User: What surface of the target does this binder cover? The target is a DUF4189 domain-containing protein from Cyanobacteriota, possibly one domain of it, and the binder is an 83-residue minibinder.

Target: MKYNLFTSSAIALSLFLNFPHPSQAQSSSTCQNTVNQVKNEIIKKGAKKALIETGVGSANDRRNPTNRRDGITITPWPSTGDNINNGYSERSYSRINNILNSPVLMNSWANMIMRDCSNIAVVTFCIPQADCVASFAASPEGKAIYRRQASNCDNYDRISWYEECYN

Starting binder: MSEPFLAMLKFTKKTKLLIKQFKNGLSSYEEAEKVKELFKKKFDEAYEEYKNDPEFSEKAAEEKRKEFDDAYEELKKLLEENE

Predicted structure:
């Protein structure tokens, strides 16, 4: 008989119980690589950097039909500094206009993020030092849906998960 | 940077994005028409506030006014063609 079940089984079971949860490992490595790829693509499109912030947004929203609870905010920057030192300059913002004016491009990046970051419910794109202009909400299937602007923001009870207010 | 100026940037971009949402069938005529007028109201309010801002630049104001007005008129014509 080739079994040493008594000793090997106890040790193996104890080691298995201490292993990290698979979703944690998947979330940290594959997701990080995809976020870095999106940052690099934003820079290739003309931004000088892309600021990525996690743990923000309204992912705990009651309207959320998914088990995803986190959000990512993406801010393409026309400079490497933390501020745009001049007040307004058309040249300062022209480097990022092609990004923030392209819902197809932003949707493509949001889909990549939601595919590889299983905890992300919302991806939002923002103007540096200002408010955000576009957001994408996860469907139950994990697709990034471009939120449409709600026409009536006085009644939040009627704003769907796939809508946003401009505020 | 000037808060009213950033609002002008915001609503100009949102108006340009609304054009694309409507062209792609993501907004109805009625919704797009209401939101178009809302964005115009918000831009106009920010524009008047910008004139009183310490960072006011007449050149920047005129450039942003034109950029918004061009996007607004494009959206208006698009909606009229699909009324």
């Amino acid at each position: 008989m080739k079994y040493n079940l008594f000793t090997s089984s106890a040790i193996a079971l104890s080691l298995f119980l201490n292993f990290p949860h698979p979703s944690q490992a998947q979330s940290s490595s594959t997701c990080q690589n995809t976020v870095n790829q999106v940052k690099n693509e934003i820079i290739k499109k003309g931004a000088k950097k892309a600021l990525i912030e996690t743990g923000v947004g309204s992912a705990n929203d009651r309207r959320n039909p998914t088990n995803r609870r986190d959000g990512i905010t993406i801010t393409p920057w026309p400079s490497t500094g933390d501020n745009i030192n001049n007040g307004y300059s058309e040249r300062s913002y022209s480097r990022i206009n092609n990004i923030l004016n392209s819902p197809v491009l932003m949707n493509s990046w949001a889909n990549m993020i939601m595919r590889d970051c299983s905890n992300i419910a919302v991806v939002t794109f923002c103007i540096p030092q200002a408010d955000c202009v576009a957001s994408f909400a996860a469907s139950p299937e994990g697709k990034a849906i471009y939120r449409r602007q709600a026409s009536n923001c006085d009644n939040y009870d009627r704003i769907s998960w796939y809508e946003e207010c401009y505020n | 940077m000037s808060e009213p100026f950033l609002a002008m940037l915001k609503f100009t971009k949102k108006t340009k994005l609304l054009i694309k949402q409507f062209k792609n069938g993501l907004s109805s005529y009625e919704e797009a028409e209401k939101v178009k007028e809302l964005f115009k109201k918000k831009f106009d309010e920010a524009y008047e506030e910008y004139k009183n801002d310490p960072e006011f630049s007449e050149k920047a104001a005129e450039e942003k006014r034109k950029e918004f007005d061009d996007a607004y008129e494009e959206l208006k014509k698009l909606l009229e063609e699909n009324e």

Model: It covers a helical stretch of the target around Y93 to P103, the segment around D131 and V133, and a neighbouring patch including Y146, R148, Q149, S151 and Y166. Binder helix 1 runs across all three, helix 2 lies over the last, and helix 3 passes near target Y88 and E90. Every structure and binding outcome here is computed, not measured.

User: Does the binder edit L38→W make association with the target less stable?

Model: Yes, predicted association becomes less stable. L38, on helix 2, rests against target Y166. Tryptophan may be too bulky for that spot, though the variant has no reliable pose to show it. The starting sequence remains the working design.

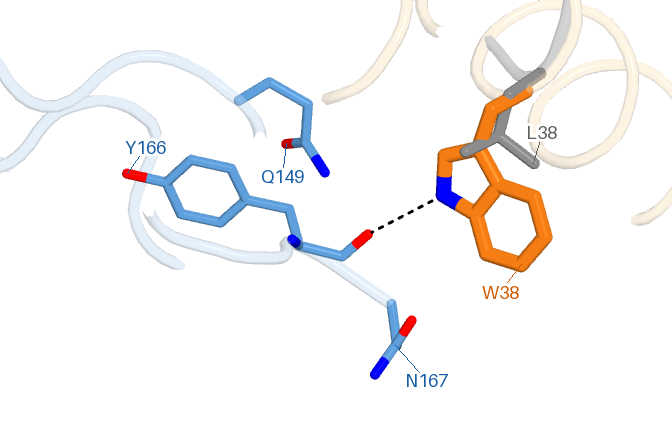
L38→W beside target Q149, Y166 and N167, with the old side chain gray, the new one orange and target residues blue. Here and below, any dashes link polar atoms that lie close in one sampled model; only those that persist from model to model count as bonds in the text.

User: Is the F39→V + K42→Y version a better binder than the working design?

Model: No, it is predicted to be poorer. Both original helix 2 residues lean on target Y166, and F39 also meets Q149. Valine may leave a gap, or tyrosine may crowd Y166, but the variant cannot be placed with confidence and neither edit can be blamed alone.

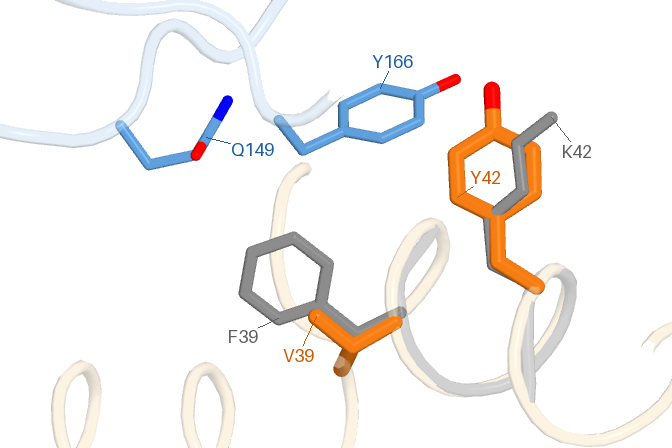
F39→V + K42→Y, laid onto the earlier design's pose, near target Q149 and Y166.

User: Is the K10→I variant worse at binding?

Model: Yes, it is modelled as worse. K10, on helix 1, forms a salt bridge with target D131 and a hydrogen bond to the backbone of N167. The new pose is uncertain, but an isoleucine side chain can make neither interaction, which probably explains the loss.

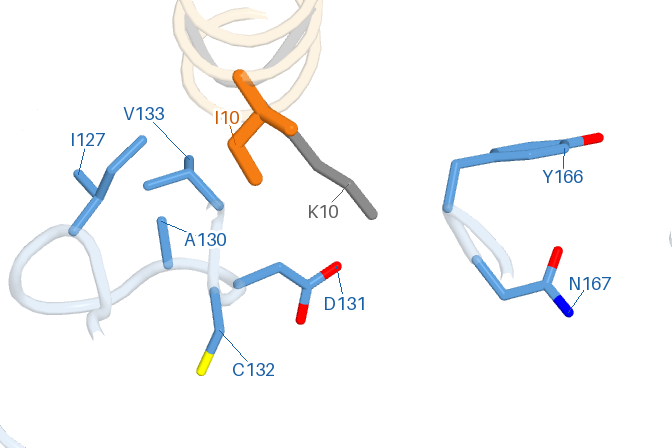
K10→I, laid onto the earlier design's pose, near target I127, D131 and N167.

User: Does L17→I retain, exceed or fall short of the working design's binding?

Model: Its predicted binding falls short. L17, on helix 1, nestles among target N101, P103 and V133. Isoleucine is just as large but branches closer to the backbone, so shape may matter here. No dependable pose confirms that.

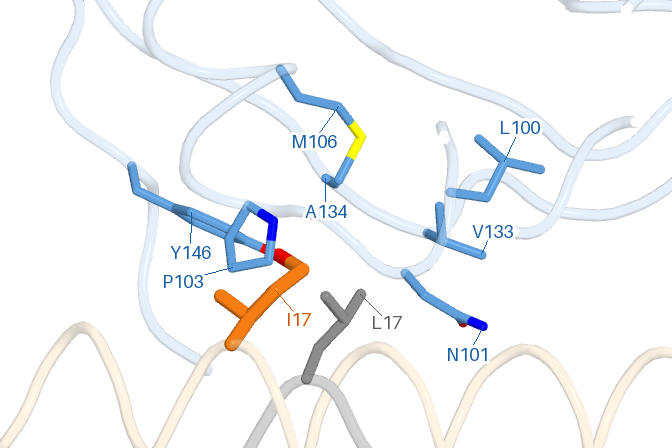
L17→I among target N101, P103 and V133.

User: Is the E67→N variant a stronger binder?

Model: No, it is expected to be weaker. E67, on helix 3, sits near the similarly charged target E90, so removing its charge might seem helpful. The contacts do not explain the loss, and the variant's placement is unresolved.

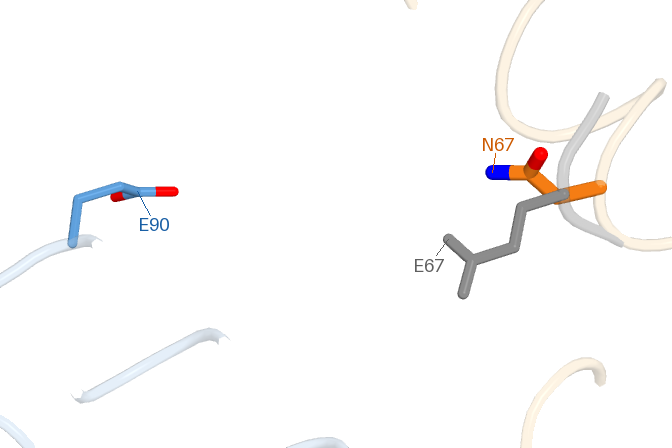
E67→N near target E90.

User: Following L26→I, how does the binder compare with the working design?

Model: It is predicted to bind better, and the edit is kept. In the loop after helix 1, L26 only grazes target Y146 and R148, whereas I26 settles against both, suggesting that its branching fits better. Binder Q21 gains a hydrogen bond to target Y146, and binder K14 trades one to the backbone of target V133 for one to Q149.

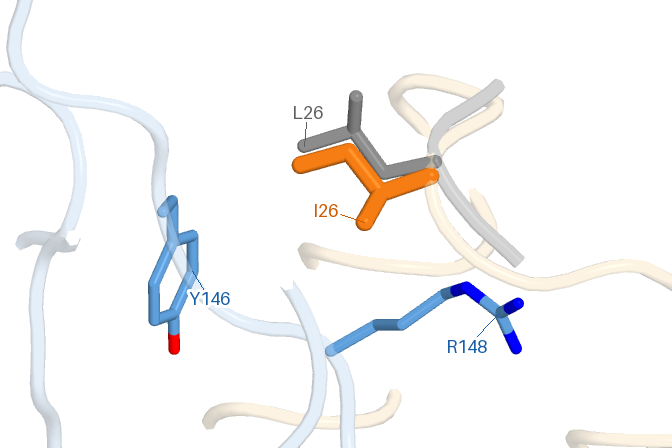
L26→I beside target Y146 and R148.

User: Does E31→D make the association less stable?

Model: No, computed association becomes more stable, so D31 joins the working design. This helix 2 position gives up a salt bridge with target R148 to touch and hydrogen-bond with S151, staying near E163. Binder Q21 shifts a hydrogen bond from target Y146 to the backbone of Q149. The shorter side chain may suit S151 in this setting.

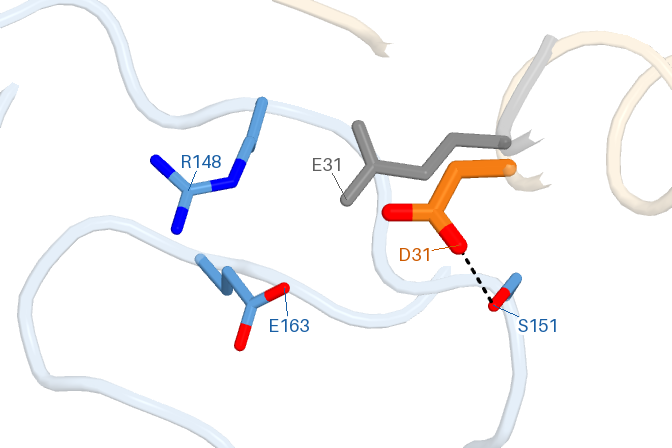
E31→D near target R148, S151 and E163.

User: Is the K13→A + L17→M version a better binder?

Model: No, it is predicted to be far poorer, with no trustworthy pose. On helix 1, K13 hydrogen-bonds to target N97 and lies along L100, I127 and V133, next to the patch that binder L17 covers. Alanine lacks that reach and methionine may fit differently, but this trial cannot separate their effects.

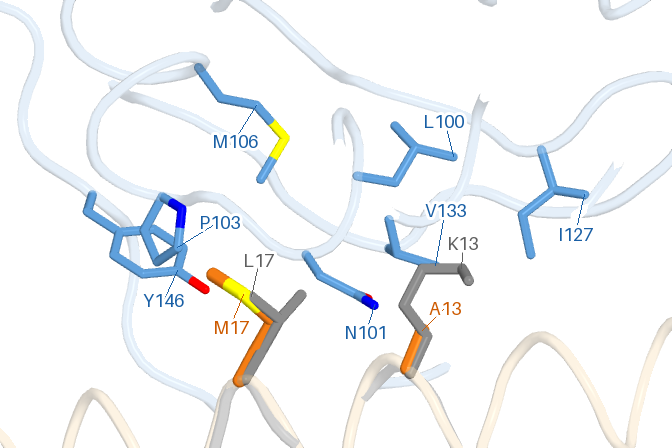
K13→A + L17→M, laid onto the earlier design's pose, near target L100, P103, I127 and V133.

User: Is the M1→V + F5→W variant worse at binding?

Model: No, it is modelled as better, and both edits are carried forward. In the working design, F5 on helix 1 has no consistent target contact, while W5 lies against target Y88 and Y93. At the binder's tip, methionine and valine alike only brush the target. The larger ring plausibly adds packing, though neither edit is tested alone.

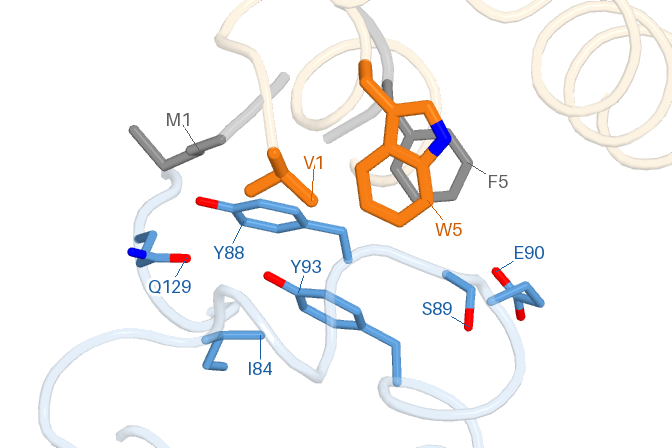
M1→V + F5→W near target Y88, Y93 and Q129.

User: Does V35→A match, exceed or fall short of the working design?

Model: It falls short in predicted binding. V35, on helix 2, touches target Q149 and S151, and alanine keeps only Q149. Binder K14 and Q21 also lose their hydrogen bonds to Q149, while binder W5 moves from target Y88 to E90. Valine's bulk may help seat the binder on this target loop.

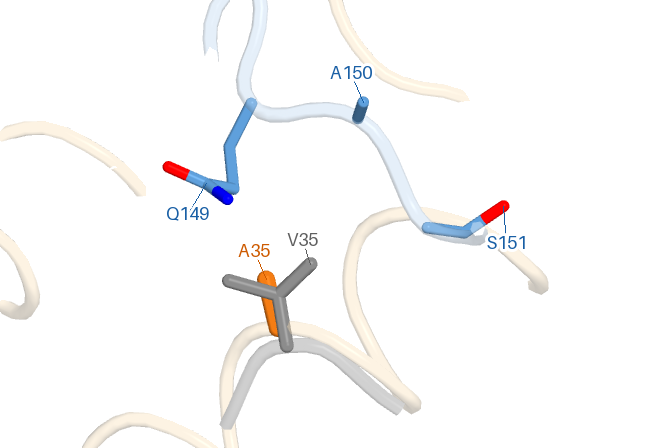
V35→A beside target Q149, A150 and S151.

User: On the current working design, does L17→I give a stronger binder?

Model: No, the prediction is far weaker binding. L17 still contacts target N101, P103 and V133, and the variant again has no convincing pose. A loss in both backgrounds suggests that this site needs leucine's shape, or that helix 1 tolerates isoleucine poorly here.

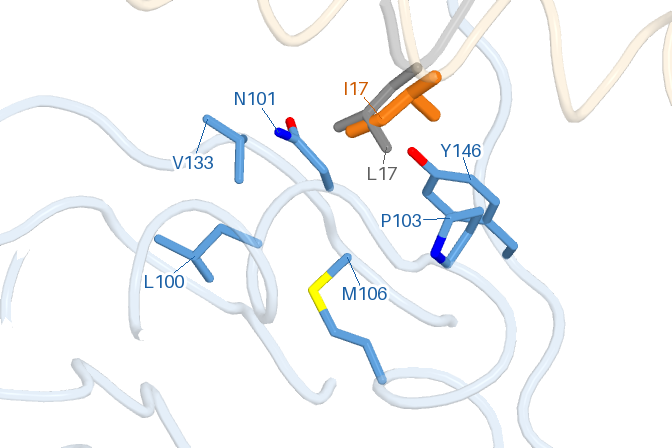
L17→I near target N101, P103 and V133.

User: Following L6→M, how does binding compare?

Model: It is computed to be worse. L6, on helix 1, fits against target Y93, Q129 and A130, while methionine keeps only A130. A forked side chain seems to span this patch better than a flexible, unbranched one.

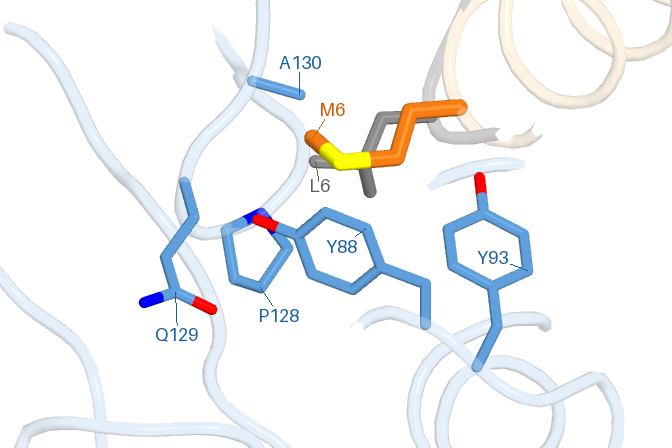
L6→M beside target Y93, Q129 and A130.

User: Does K14→T + V35→Y destabilize the association?

Model: Yes, it is predicted to be far less stable. K14, on helix 1, lies against target V133 and Y166, hydrogen-bonds to Q149 and pairs with E164. Threonine is probably too short for that, and tyrosine may not fit where binder V35 meets target Q149 and S151. The pose is uncertain, and either edit could be responsible.

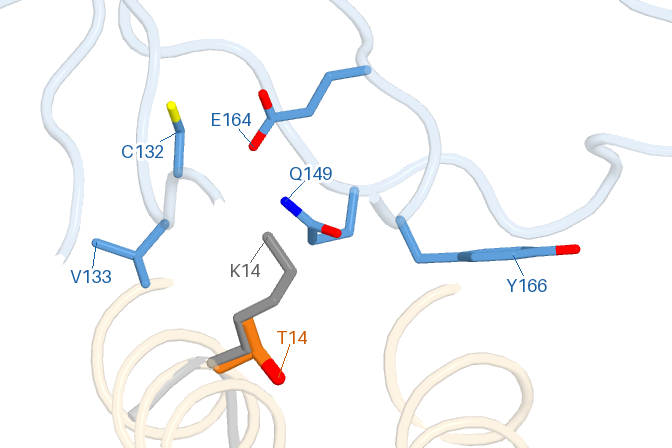
K14→T, laid onto the earlier design's pose, near target V133, Q149, E164 and Y166.

User: Is the K20→Y variant a stronger binder?

Model: Yes, it is expected to be stronger, and it becomes the working design. K20, on helix 1, touches target P103 and hydrogen-bonds to the backbone of N101. Tyrosine gives up that bond but spreads over P103, V104 and Y146, a largely nonpolar surface likely to suit a ring. Elsewhere, binder V1 reaches target Y93, W5 shifts from target Y88 to E90, and K14 loses its salt bridge with target E164.

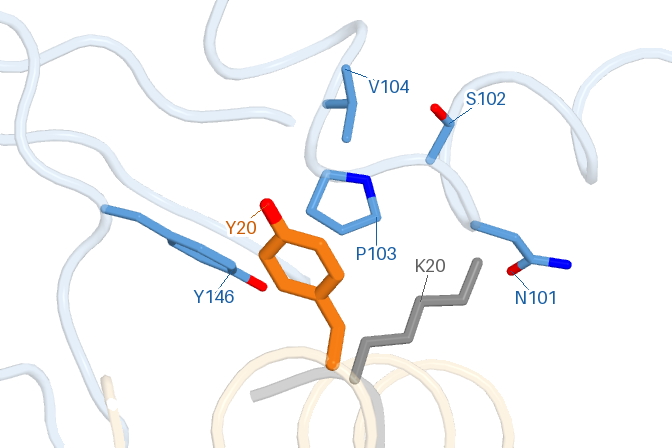
K20→Y beside target N101, P103, V104 and Y146.

User: Is the K13→R + D31→E version better than the working design?

Model: No, it is a poorer binder in the predictions. R13 keeps the hydrogen bond to target N97 but loses lysine's bond to N101 and its packing against L100 and I127. E31 exchanges target S151 for the R148 salt bridge, and binder L6 loses target Q129. Arginine's broad tip may fit less well, but this trial alone cannot assign the cause.

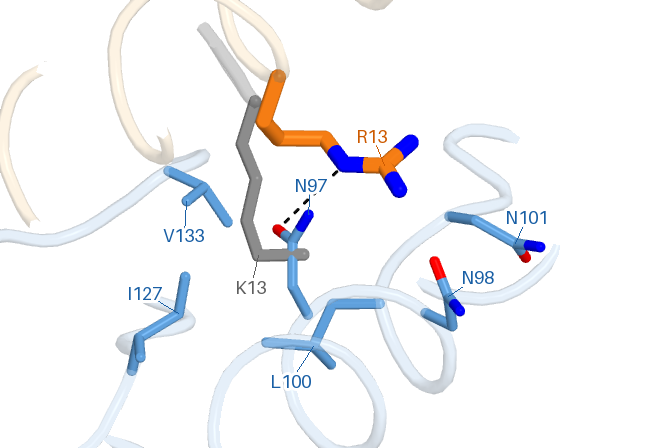
K13→R near target N97, L100, N101 and I127.

User: Is the K14→E variant worse at binding?

Model: Yes, it is modelled as far worse, with no reliable placement. Even without its salt bridge, K14 contacts target V133 and Y166 and hydrogen-bonds to Q149. Glutamate shortens the side chain and reverses its charge near target E164, probably adding repulsion to lost packing.

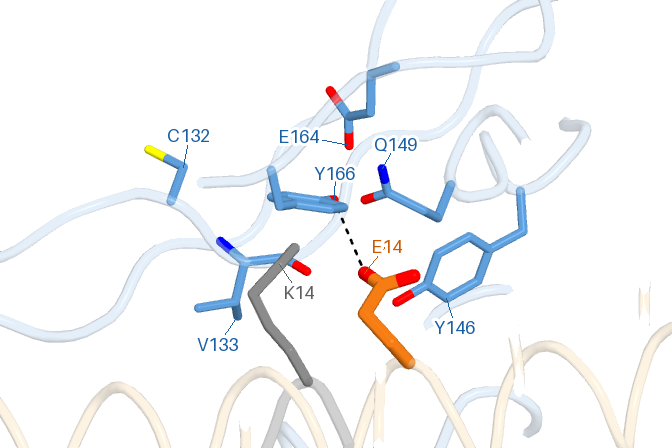
K14→E near target V133, Q149, E164 and Y166.

User: Does F39→Y retain, exceed or fall short of the working design's binding?

Model: It is predicted to retain it, and F39 stays. Both rings rest on target Y166, while tyrosine replaces packing against Q149 with a hydrogen bond to it. That appears to be an even trade.

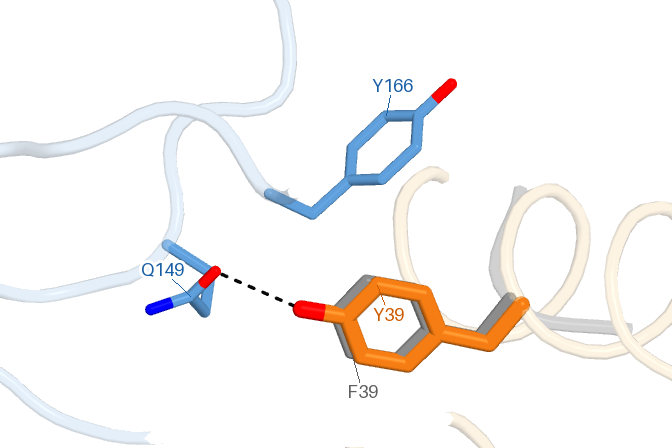
F39→Y beside target Q149 and Y166.

User: Following D31→E alone, how does the binder compare?

Model: Its computed binding is comparable, so D31 stays. Glutamate again swaps target S151 for R148. Binder F11 gains contact with target Y166, binder K14 regains its E164 salt bridge and V133 backbone bond, and binder E63 is no longer close to target E90. Aspartate's earlier advantage thus seems to depend on context. The result also points to K13→R as the likely liability in the paired trial.

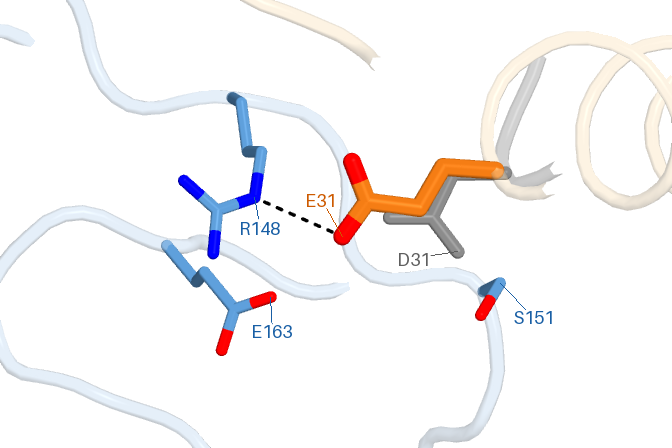
D31→E near target R148, S151 and E163.

User: Which design is best overall?

Model: The one carrying M1→V + F5→W + K20→Y + L26→I + E31→D. It is predicted to bind far better than the start, and its interface is modelled with confidence.

Final binder: VSEPWLAMLKFTKKTKLLIYQFKNGISSYEDAEKVKELFKKKFDEAYEEYKNDPEFSEKAAEEKRKEFDDAYEELKKLLEENE

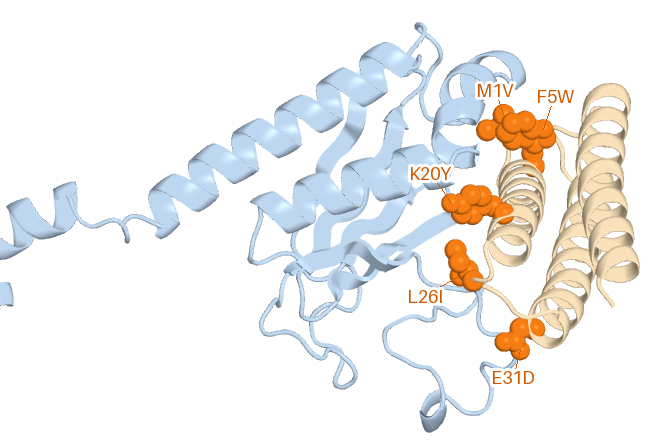
The whole final complex, with the target pale blue, the binder pale orange and side chains that differ from the start as orange spheres.

User: What does this target want from a binder?

Model: The predictions favor an interface carried by helix 1, with lysines that both pack and make polar bonds: binder K10 at target D131 and N167, K13 at target N97 and N101, and K14 at target Q149 and Y166. They favor leucine at binder positions 6 and 17, where even similar hydrophobic replacements lose ground. Binder Q21 bonds to the target backbone, though no trial tests it.

Around that core, they favor tyrosine at 20 over target P103, V104 and Y146, isoleucine at 26 against target Y146 and R148, and the binder pair V1 and W5 near target Y93. On helix 2, they favor valine at 35 against target Q149 and S151, with leucine at 38 and either phenylalanine or tyrosine at 39 against target Y166. Position 31 accepts either acid in the final setting.

The predictions argue against replacing those lysines, above all with an acid at 14, and against isoleucine at 17, methionine at 6, alanine at 35, tryptophan at 38 and asparagine at 67.